The target is the chaperone Skp from an unclassified Buttiauxella, possibly just one domain of it. The site lies on helices that display leucines, a tryptophan and a histidine among charged and polar side chains.

Target sequence: MNKRTVLPLMAVLLGSMLISGCNDSPANKPKIRFVDIDRVLKESGLAEQKTSHLKAVHESLLLGAEKAKANYNTLSKDKRQQAMAADAQMLNMQWRAEQQTANQLVLKAVKESAENWMKSGDVAAILPMQSALAVAAEGDITTDIAAQLKNKKVVFNELPQMTLKSDTVDVKKEPKKAK

Starting binder, a 126-residue nanobody: QVQLVESGGGLVQAGDSLRLSCAASGRGFSRYSMGWFRQALGKEREFVAVIVGDLGLTYYTDSVKGRFTISRDNAKNTVYLQMNSLKPEDTAVYYCARTGEKDTITVLYYYDYSYWGQGTQVTVSS

In silico complex, binder last:
Amino acid sequence: MNKRTVLPLMAVLLGSMLISGCNDSPANKPKIRFVDIDRVLKESGLAEQKTSHLKAVHESLLLGAEKAKANYNTLSKDKRQQAMAADAQMLNMQWRAEQQTANQLVLKAVKESAENWMKSGDVAAILPMQSALAVAAEGDITTDIAAQLKNKKVVFNELPQMTLKSDTVDVKKEPKKAK
Amino acid sequence: QVQLVESGGGLVQAGDSLRLSCAASGRGFSRYSMGWFRQALGKEREFVAVIVGDLGLTYYTDSVKGRFTISRDNAKNTVYLQMNSLKPEDTAVYYCARTGEKDTITVLYYYDYSYWGQGTQVTVSS
């Protein structure tokens, strides 16, 4: 008895049911995609832009702290300690706020790029890579999003100019004009 | 808890070089700022150099700029101070220090630091 008679009948029945199921079309199924946000930030250069901006912020705040330090010697010992503690608190709060804002701006750029990418396809959602245990290669759009952002320039806030309590001794008096 | 252990001090002649090391324990080493301070006999402890958290910015007191270099090896939890062109005025006990909180801006003064090593003596003879 040849082996061909039994195999074709079973394969045809199973193949027909599988083919019918597959003809319910990818166009009717929601597509989900995943992005590794950290890789996007690194590969797009956005992480470097954020770091470069934050280095400039840090230098500006530290320069402000040094200007305030020059004025502490005009204070009594107790007032000096109070001014130093208050200034440190304000500077650290500003520094943390600047880091948060810079991070939000680069993440906004990634989100906008992902939204733009969704318009070019039939995609219902884009999720962070860490939300999935495993992702098929076609579901991972990290490289595509990074490529869209390759030439993106993020506009960060202007560098901070802190006027600290001890720094307010400075003179902004207009000279009295003769005549 | 956090422990800082300096090494590499010694007696040298003016013009010589030394490299100080500070081994740190604890988690998140790279996110804290690490500083070197020194205290000469009869003087207050003064700032020498700092390497800032994840940014890796470095700041130096004016008297050591161009001669001293601070660096960090995050894999070894170690900060270094390379001291070139040493002068008798550099004679002091050198202390390693770490900030108490991550992501702090104030790093130039001894009161900005919460954890300290025991110190290592550097003596520079004429």

All structures and binding effects here are inferred by computation rather than observed. Numbering is sequential along each chain, without an antibody scheme.

At the outset, the binder's CDR2 loop lies around target His58, while CDR3 reaches from target Trp95 to Glu66 and Lys69. Each mutant is made from, and compared with, the best design so far, called the working design.

Q: What is the expected effect of I105V on binding?

A: Binding is likely improved. In CDR3, Ile105 rests against target His58, Leu61, Leu91, Asn92 and Trp95. Valine, one carbon smaller, trades the His58 and Asn92 packing for Leu62, and the backbones of binder residues 104 and 105 gain hydrogen bonds to His58. The loop probably seats more snugly. This mutant becomes the working design.

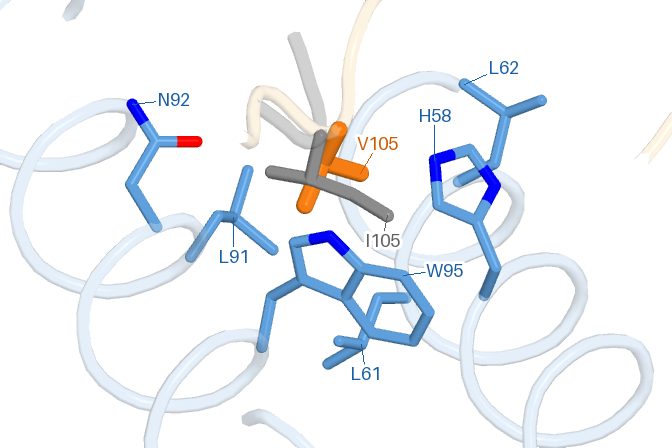
I105V, with the old side chain gray, the new one orange, and target His58, Leu61, Leu62, Leu91, Asn92 and Trp95 blue. Only one of the repeated predictions is pictured each time, with dashes for its possible hydrogen bonds; the text counts only contacts that most of the models share.

Q: If we make Y109F, do we lose predicted affinity?

A: Yes, it falls. CDR3's Tyr109 touches target Glu66 and Lys69 and hydrogen-bonds to Glu66. Phenylalanine keeps only the Lys69 contact, and the binder shifts, suggesting that the hydroxyl helps anchor the loop.

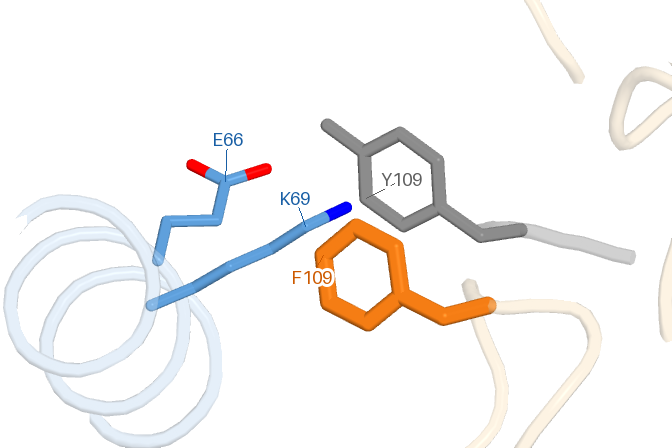
Y109F beside target Glu66 and Lys69.

Q: Does L55D with V105D raise, lower or preserve binding?

A: It sharply lowers predicted binding. Binder Leu55, in CDR2, touches target Leu54, and binder Val105 sits among target leucines and Trp95. The mutant cannot be placed reliably. Burying carboxylates there is probably costly, though the two changes cannot be separated.

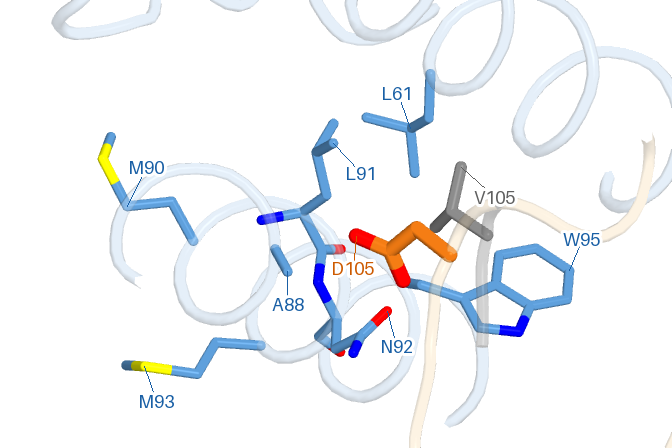
V105D amid target Leu61, Leu91, Asn92 and Trp95.

Q: Is V105W a gain-of-affinity change?

A: No, it greatly reduces predicted affinity. Valine fits between target Leu61, Leu62, Leu91 and Trp95, whereas tryptophan yields no trustworthy complex. Although hydrophobic, its double ring is presumably too large for this pocket.

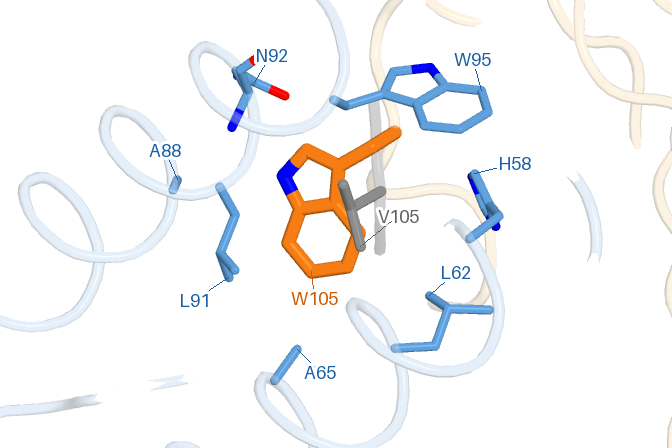
V105W with target His58, Leu62, Leu91 and Trp95.

Q: How is L108P with Y109F expected to compare with the working design?

A: Binding is likely much impaired. In CDR3, Leu108 covers target Leu62 and Tyr109 bonds to target Glu66; the mutant has no dependable bound position. Proline may distort the loop, compounding the loss seen with Y109F alone.

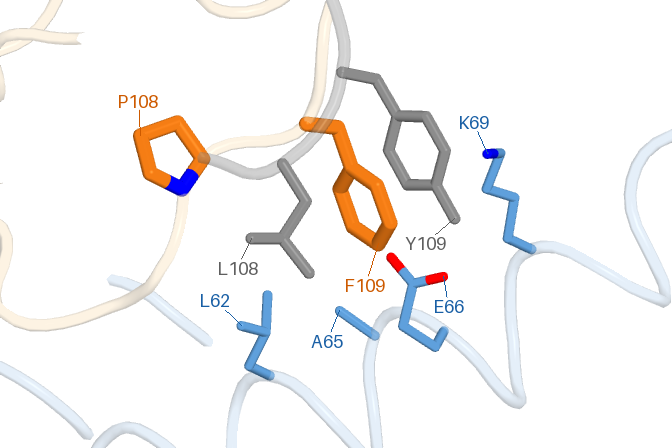
L108P and Y109F near target Leu62, Ala65, Glu66 and Lys69.

Q: If we make T104G, do we lose affinity?

A: Yes, predicted affinity falls steeply. CDR3's Thr104 leans on target Asn92, and its backbone bonds to target His58. With glycine, the binder's placement becomes uncertain, perhaps because the loop both loses packing and grows too flexible.

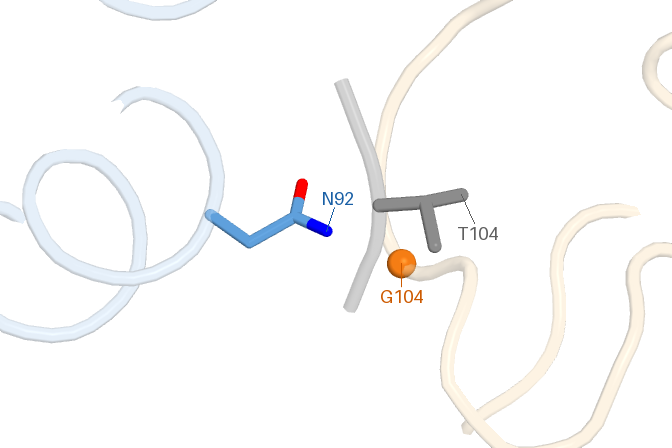
T104G next to target Asn92.

Q: Does Y111I strengthen, weaken or preserve binding?

A: It greatly weakens computed binding. Tyr111, in CDR3, lies against target Lys69 and hydrogen-bonds to it, while isoleucine gives no reliable complex. Its branched shape may suit the loop poorly, but the contacts do not establish a cause.

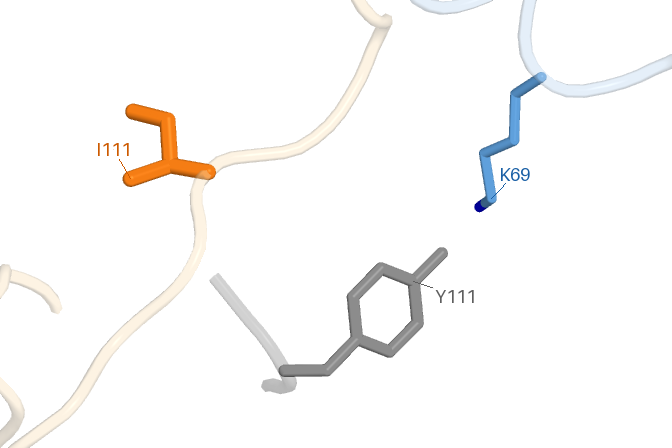
Y111I beside target Lys69.

Q: Do V107I and Y111F together gain affinity?

A: No, predicted affinity is far lower. In CDR3, Val107 only grazes target His58 and Leu62. The mutant docks differently, with Ile107 against target Met84 and Ala85, while Phe111 loses the bond to target Lys69 and finds no lasting partner. Neither change can be blamed alone.

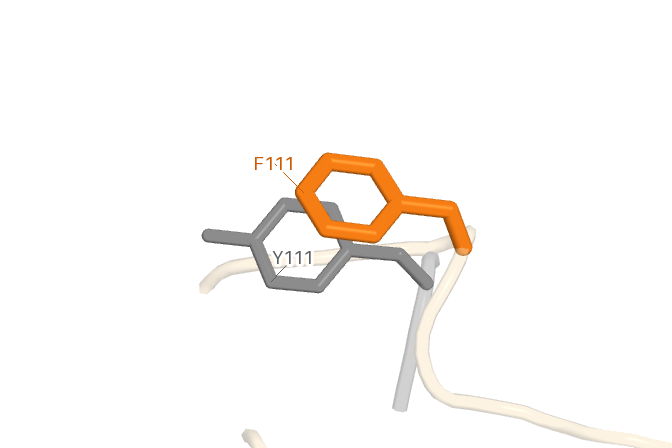
Y111F, with no target residue near enough to draw.

Q: What binding outcome is expected from Y59S?

A: Binding is likely severely impaired. CDR2's Tyr59 spreads across target His58, Glu59 and Leu62, hydrogen-bonding to His58 and the Glu59 backbone. No convincing complex emerges with serine, which retains a hydroxyl but probably lacks the reach and surface to replace the ring.

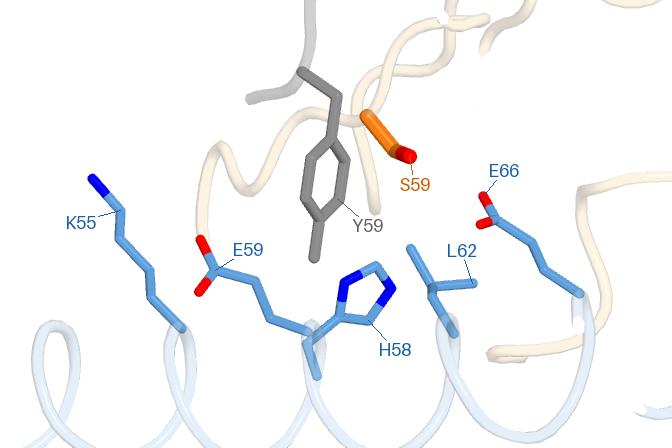
Y59S facing target His58, Glu59 and Leu62.

Q: If we make K102G, do we lose affinity?

A: No, predicted affinity is roughly kept. CDR3's Lys102 bonds through its backbone to target Arg96. Glycine makes no consistent contact, but the binder shifts and its Asp103 gains hydrogen bonds to target Trp95 and Gln99, which may compensate. The change is not carried forward.

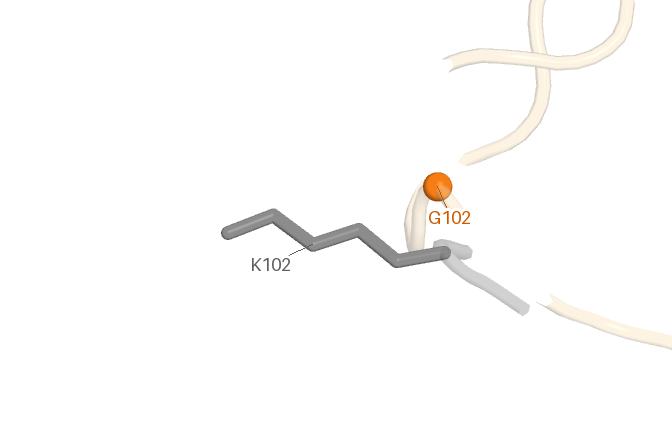
K102G, with no target residue within drawing distance.

Q: Does L55N with Y59R raise, lower or preserve binding?

A: It approximately preserves modelled binding. Binder Asn55 exchanges contact with target Leu54 for hydrogen bonds to Lys55 and His58. Binder Arg59 loses tyrosine's bonds but still touches target Leu62 and forms a salt bridge with Glu66. As the binder shifts, its Asp103 also pairs with target Arg96. These polar links seem to offset lost packing, but the working design stays as it is.

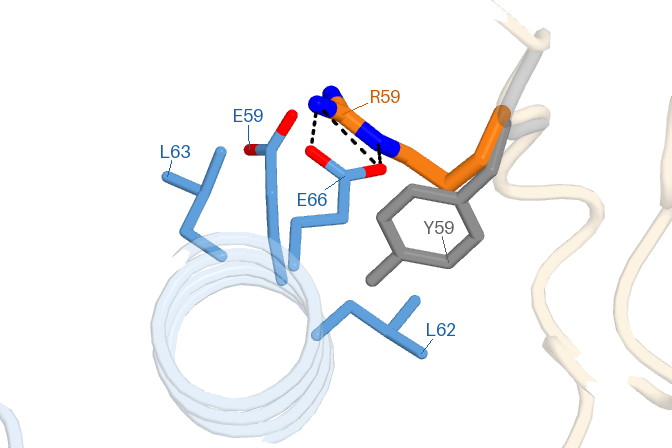
Y59R with target Glu59, Leu62, Leu63 and Glu66.

Q: Is V105M a gain-of-affinity change?

A: No, it reduces predicted affinity. Methionine occupies valine's pocket and also presses on target His58 and Asn92, but the backbone bonds from binder residues 104 and 105 to His58 disappear. As with isoleucine, extra bulk may keep the loop from settling.

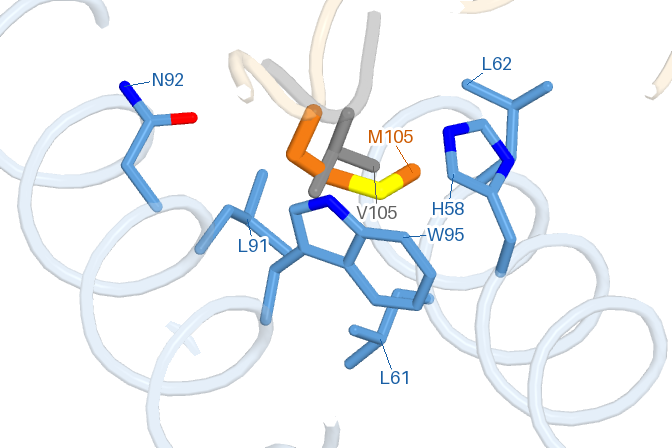
V105M among target His58, Leu61, Leu62, Leu91 and Trp95.

Q: How is Y59M expected to affect binding?

A: Binding is likely much weaker. Methionine keeps contact with target Leu62 but loses tyrosine's packing and hydrogen bonds at His58 and Glu59, and the binder shifts. Taken with serine and arginine, this suggests that the position needs both reach and a polar tip.

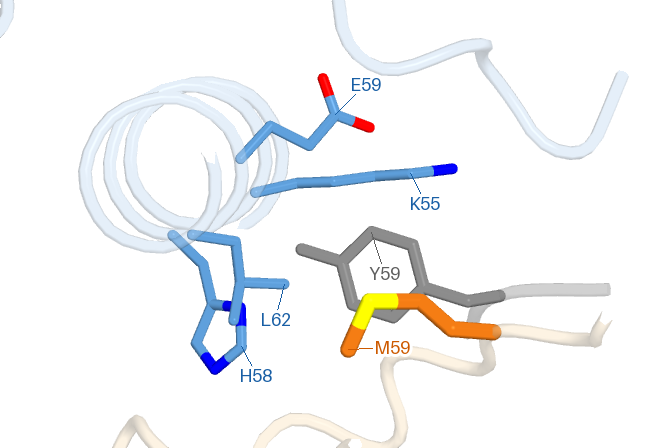
Y59M near target Lys55, His58, Glu59 and Leu62.

Q: If we make L57S and Y111E, do we lose affinity?

A: No, we gain predicted affinity. CDR2's Leu57 contacts target Lys55, His58 and Trp95, whereas serine merely brushes Lys55. Binder residue 111 leaves target Lys69 for Met84. The binder shifts: its Leu55 gains target His58, its Thr106 meets target Ala88, and its Asp103 backbone bonds to target Trp95. This resettling may explain the gain, though neither change can claim it alone. Both join I105V in the working design.

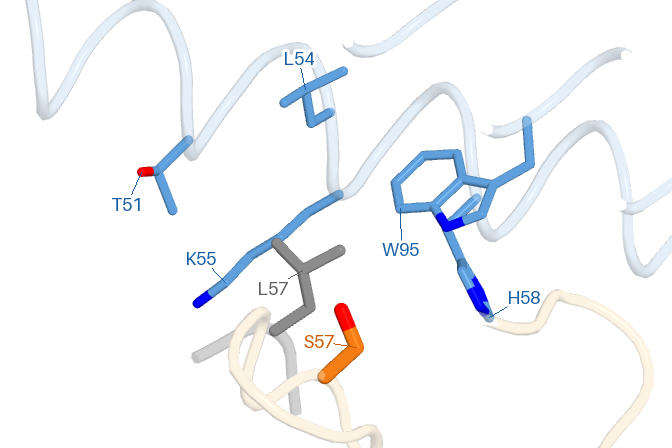
L57S with target Leu54, Lys55, His58 and Trp95.

Q: Does L55S with D103L raise, lower or preserve binding?

A: It lowers predicted binding drastically. Binder Leu55 now nestles against target Leu54, Lys55, His58 and Trp95, and the backbone of CDR3's Asp103 bonds to that tryptophan. The mutant has no credible docking, possibly because both loops are disturbed around the same target residue.

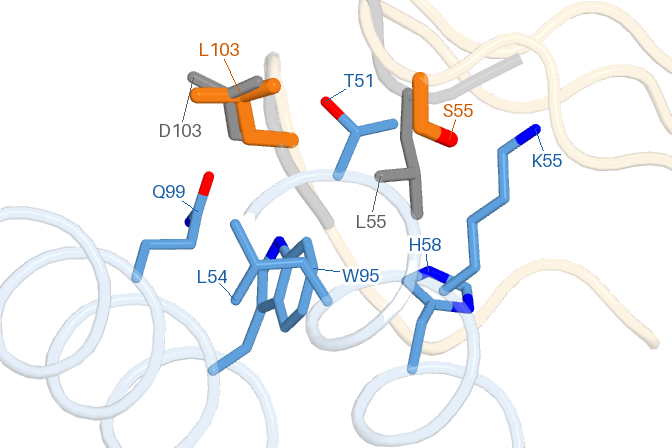
L55S and D103L near target Leu54, His58, Trp95 and Gln99.

Q: Are V105T and L108F a gain-of-affinity pair?

A: No, expected affinity drops heavily, and the binder sits differently. Its residue 105 leaves the hydrophobic pocket for target Gln89, while residue 108 moves from target Leu62 and Glu66 to Gln81, Met84 and Ala85. Threonine's polarity, phenylalanine's bulk or both could be responsible.

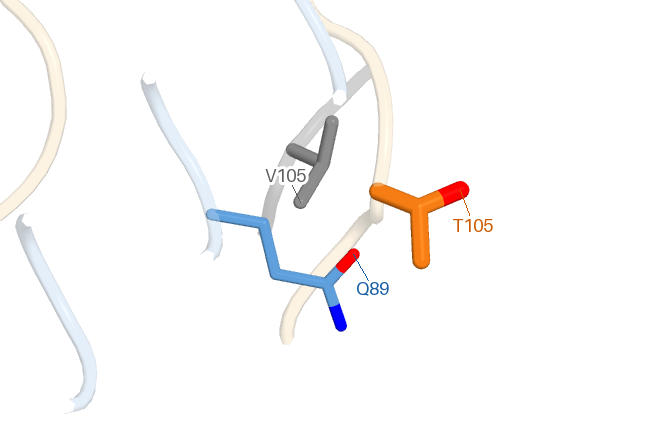
V105T beside target Gln89.

Q: What is the expected outcome of L55K?

A: Binding is likely greatly impaired. Lysine retains target Leu54 but loses leucine's contacts with Lys55, His58 and Trp95, and binder Lys102 loses its backbone bond to target Arg96. A positive charge probably fits badly on a greasy patch beside the target's own Lys55.

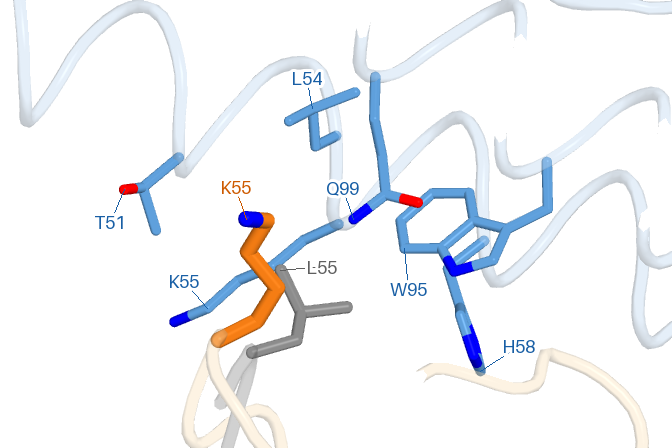
L55K facing target Leu54, Lys55, His58 and Trp95.

Q: If we make L55Q, do we lose affinity?

A: Yes, predicted affinity falls, though less than with lysine. Glutamine keeps target Lys55 and Trp95 but gives up Leu54 and His58. New hydrogen bonds from binder Asp103 to target Trp95 and Gln99 apparently do not repay the lost packing.

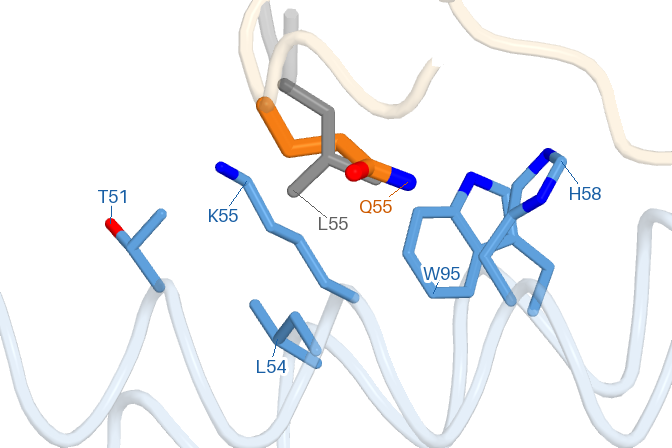
L55Q with target Thr51, Leu54, Lys55, His58 and Trp95.

The best design overall carries L57S, I105V and Y111E. It is predicted to bind far better than the start, with moderate confidence in the modelled interface.

Final sequence: QVQLVESGGGLVQAGDSLRLSCAASGRGFSRYSMGWFRQALGKEREFVAVIVGDLGSTYYTDSVKGRFTISRDNAKNTVYLQMNSLKPEDTAVYYCARTGEKDTVTVLYYEDYSYWGQGTQVTVSS

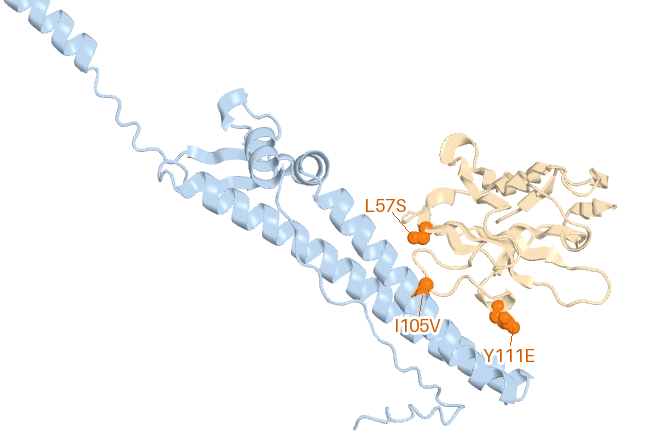
The final complex, with the target pale blue, the binder pale orange, and the side chains changed by L57S, I105V and Y111E as orange spheres.

For this target, the predictions favor a small hydrophobic side chain at binder position 105, in the pocket lined by target Leu61, Leu62, Leu91 and Trp95. Valine does best among those tried. In CDR2 they favor Leu55 for packing and Tyr59 for packing plus hydrogen bonds around target His58, although asparagine and arginine together are a comparable alternative in the one background tried. In CDR3 they favor keeping Thr104, Leu108 against target Leu62, and the Tyr109 hydroxyl for target Glu66. Binder Ser57 and Glu111 are supported only as a pair, and the Lys102 side chain appears dispensable.

On the binder, the predictions argue against bulk and probably polarity at 105, charge at 55, glycine at 104, isoleucine at 111, and short or purely nonpolar side chains at 59.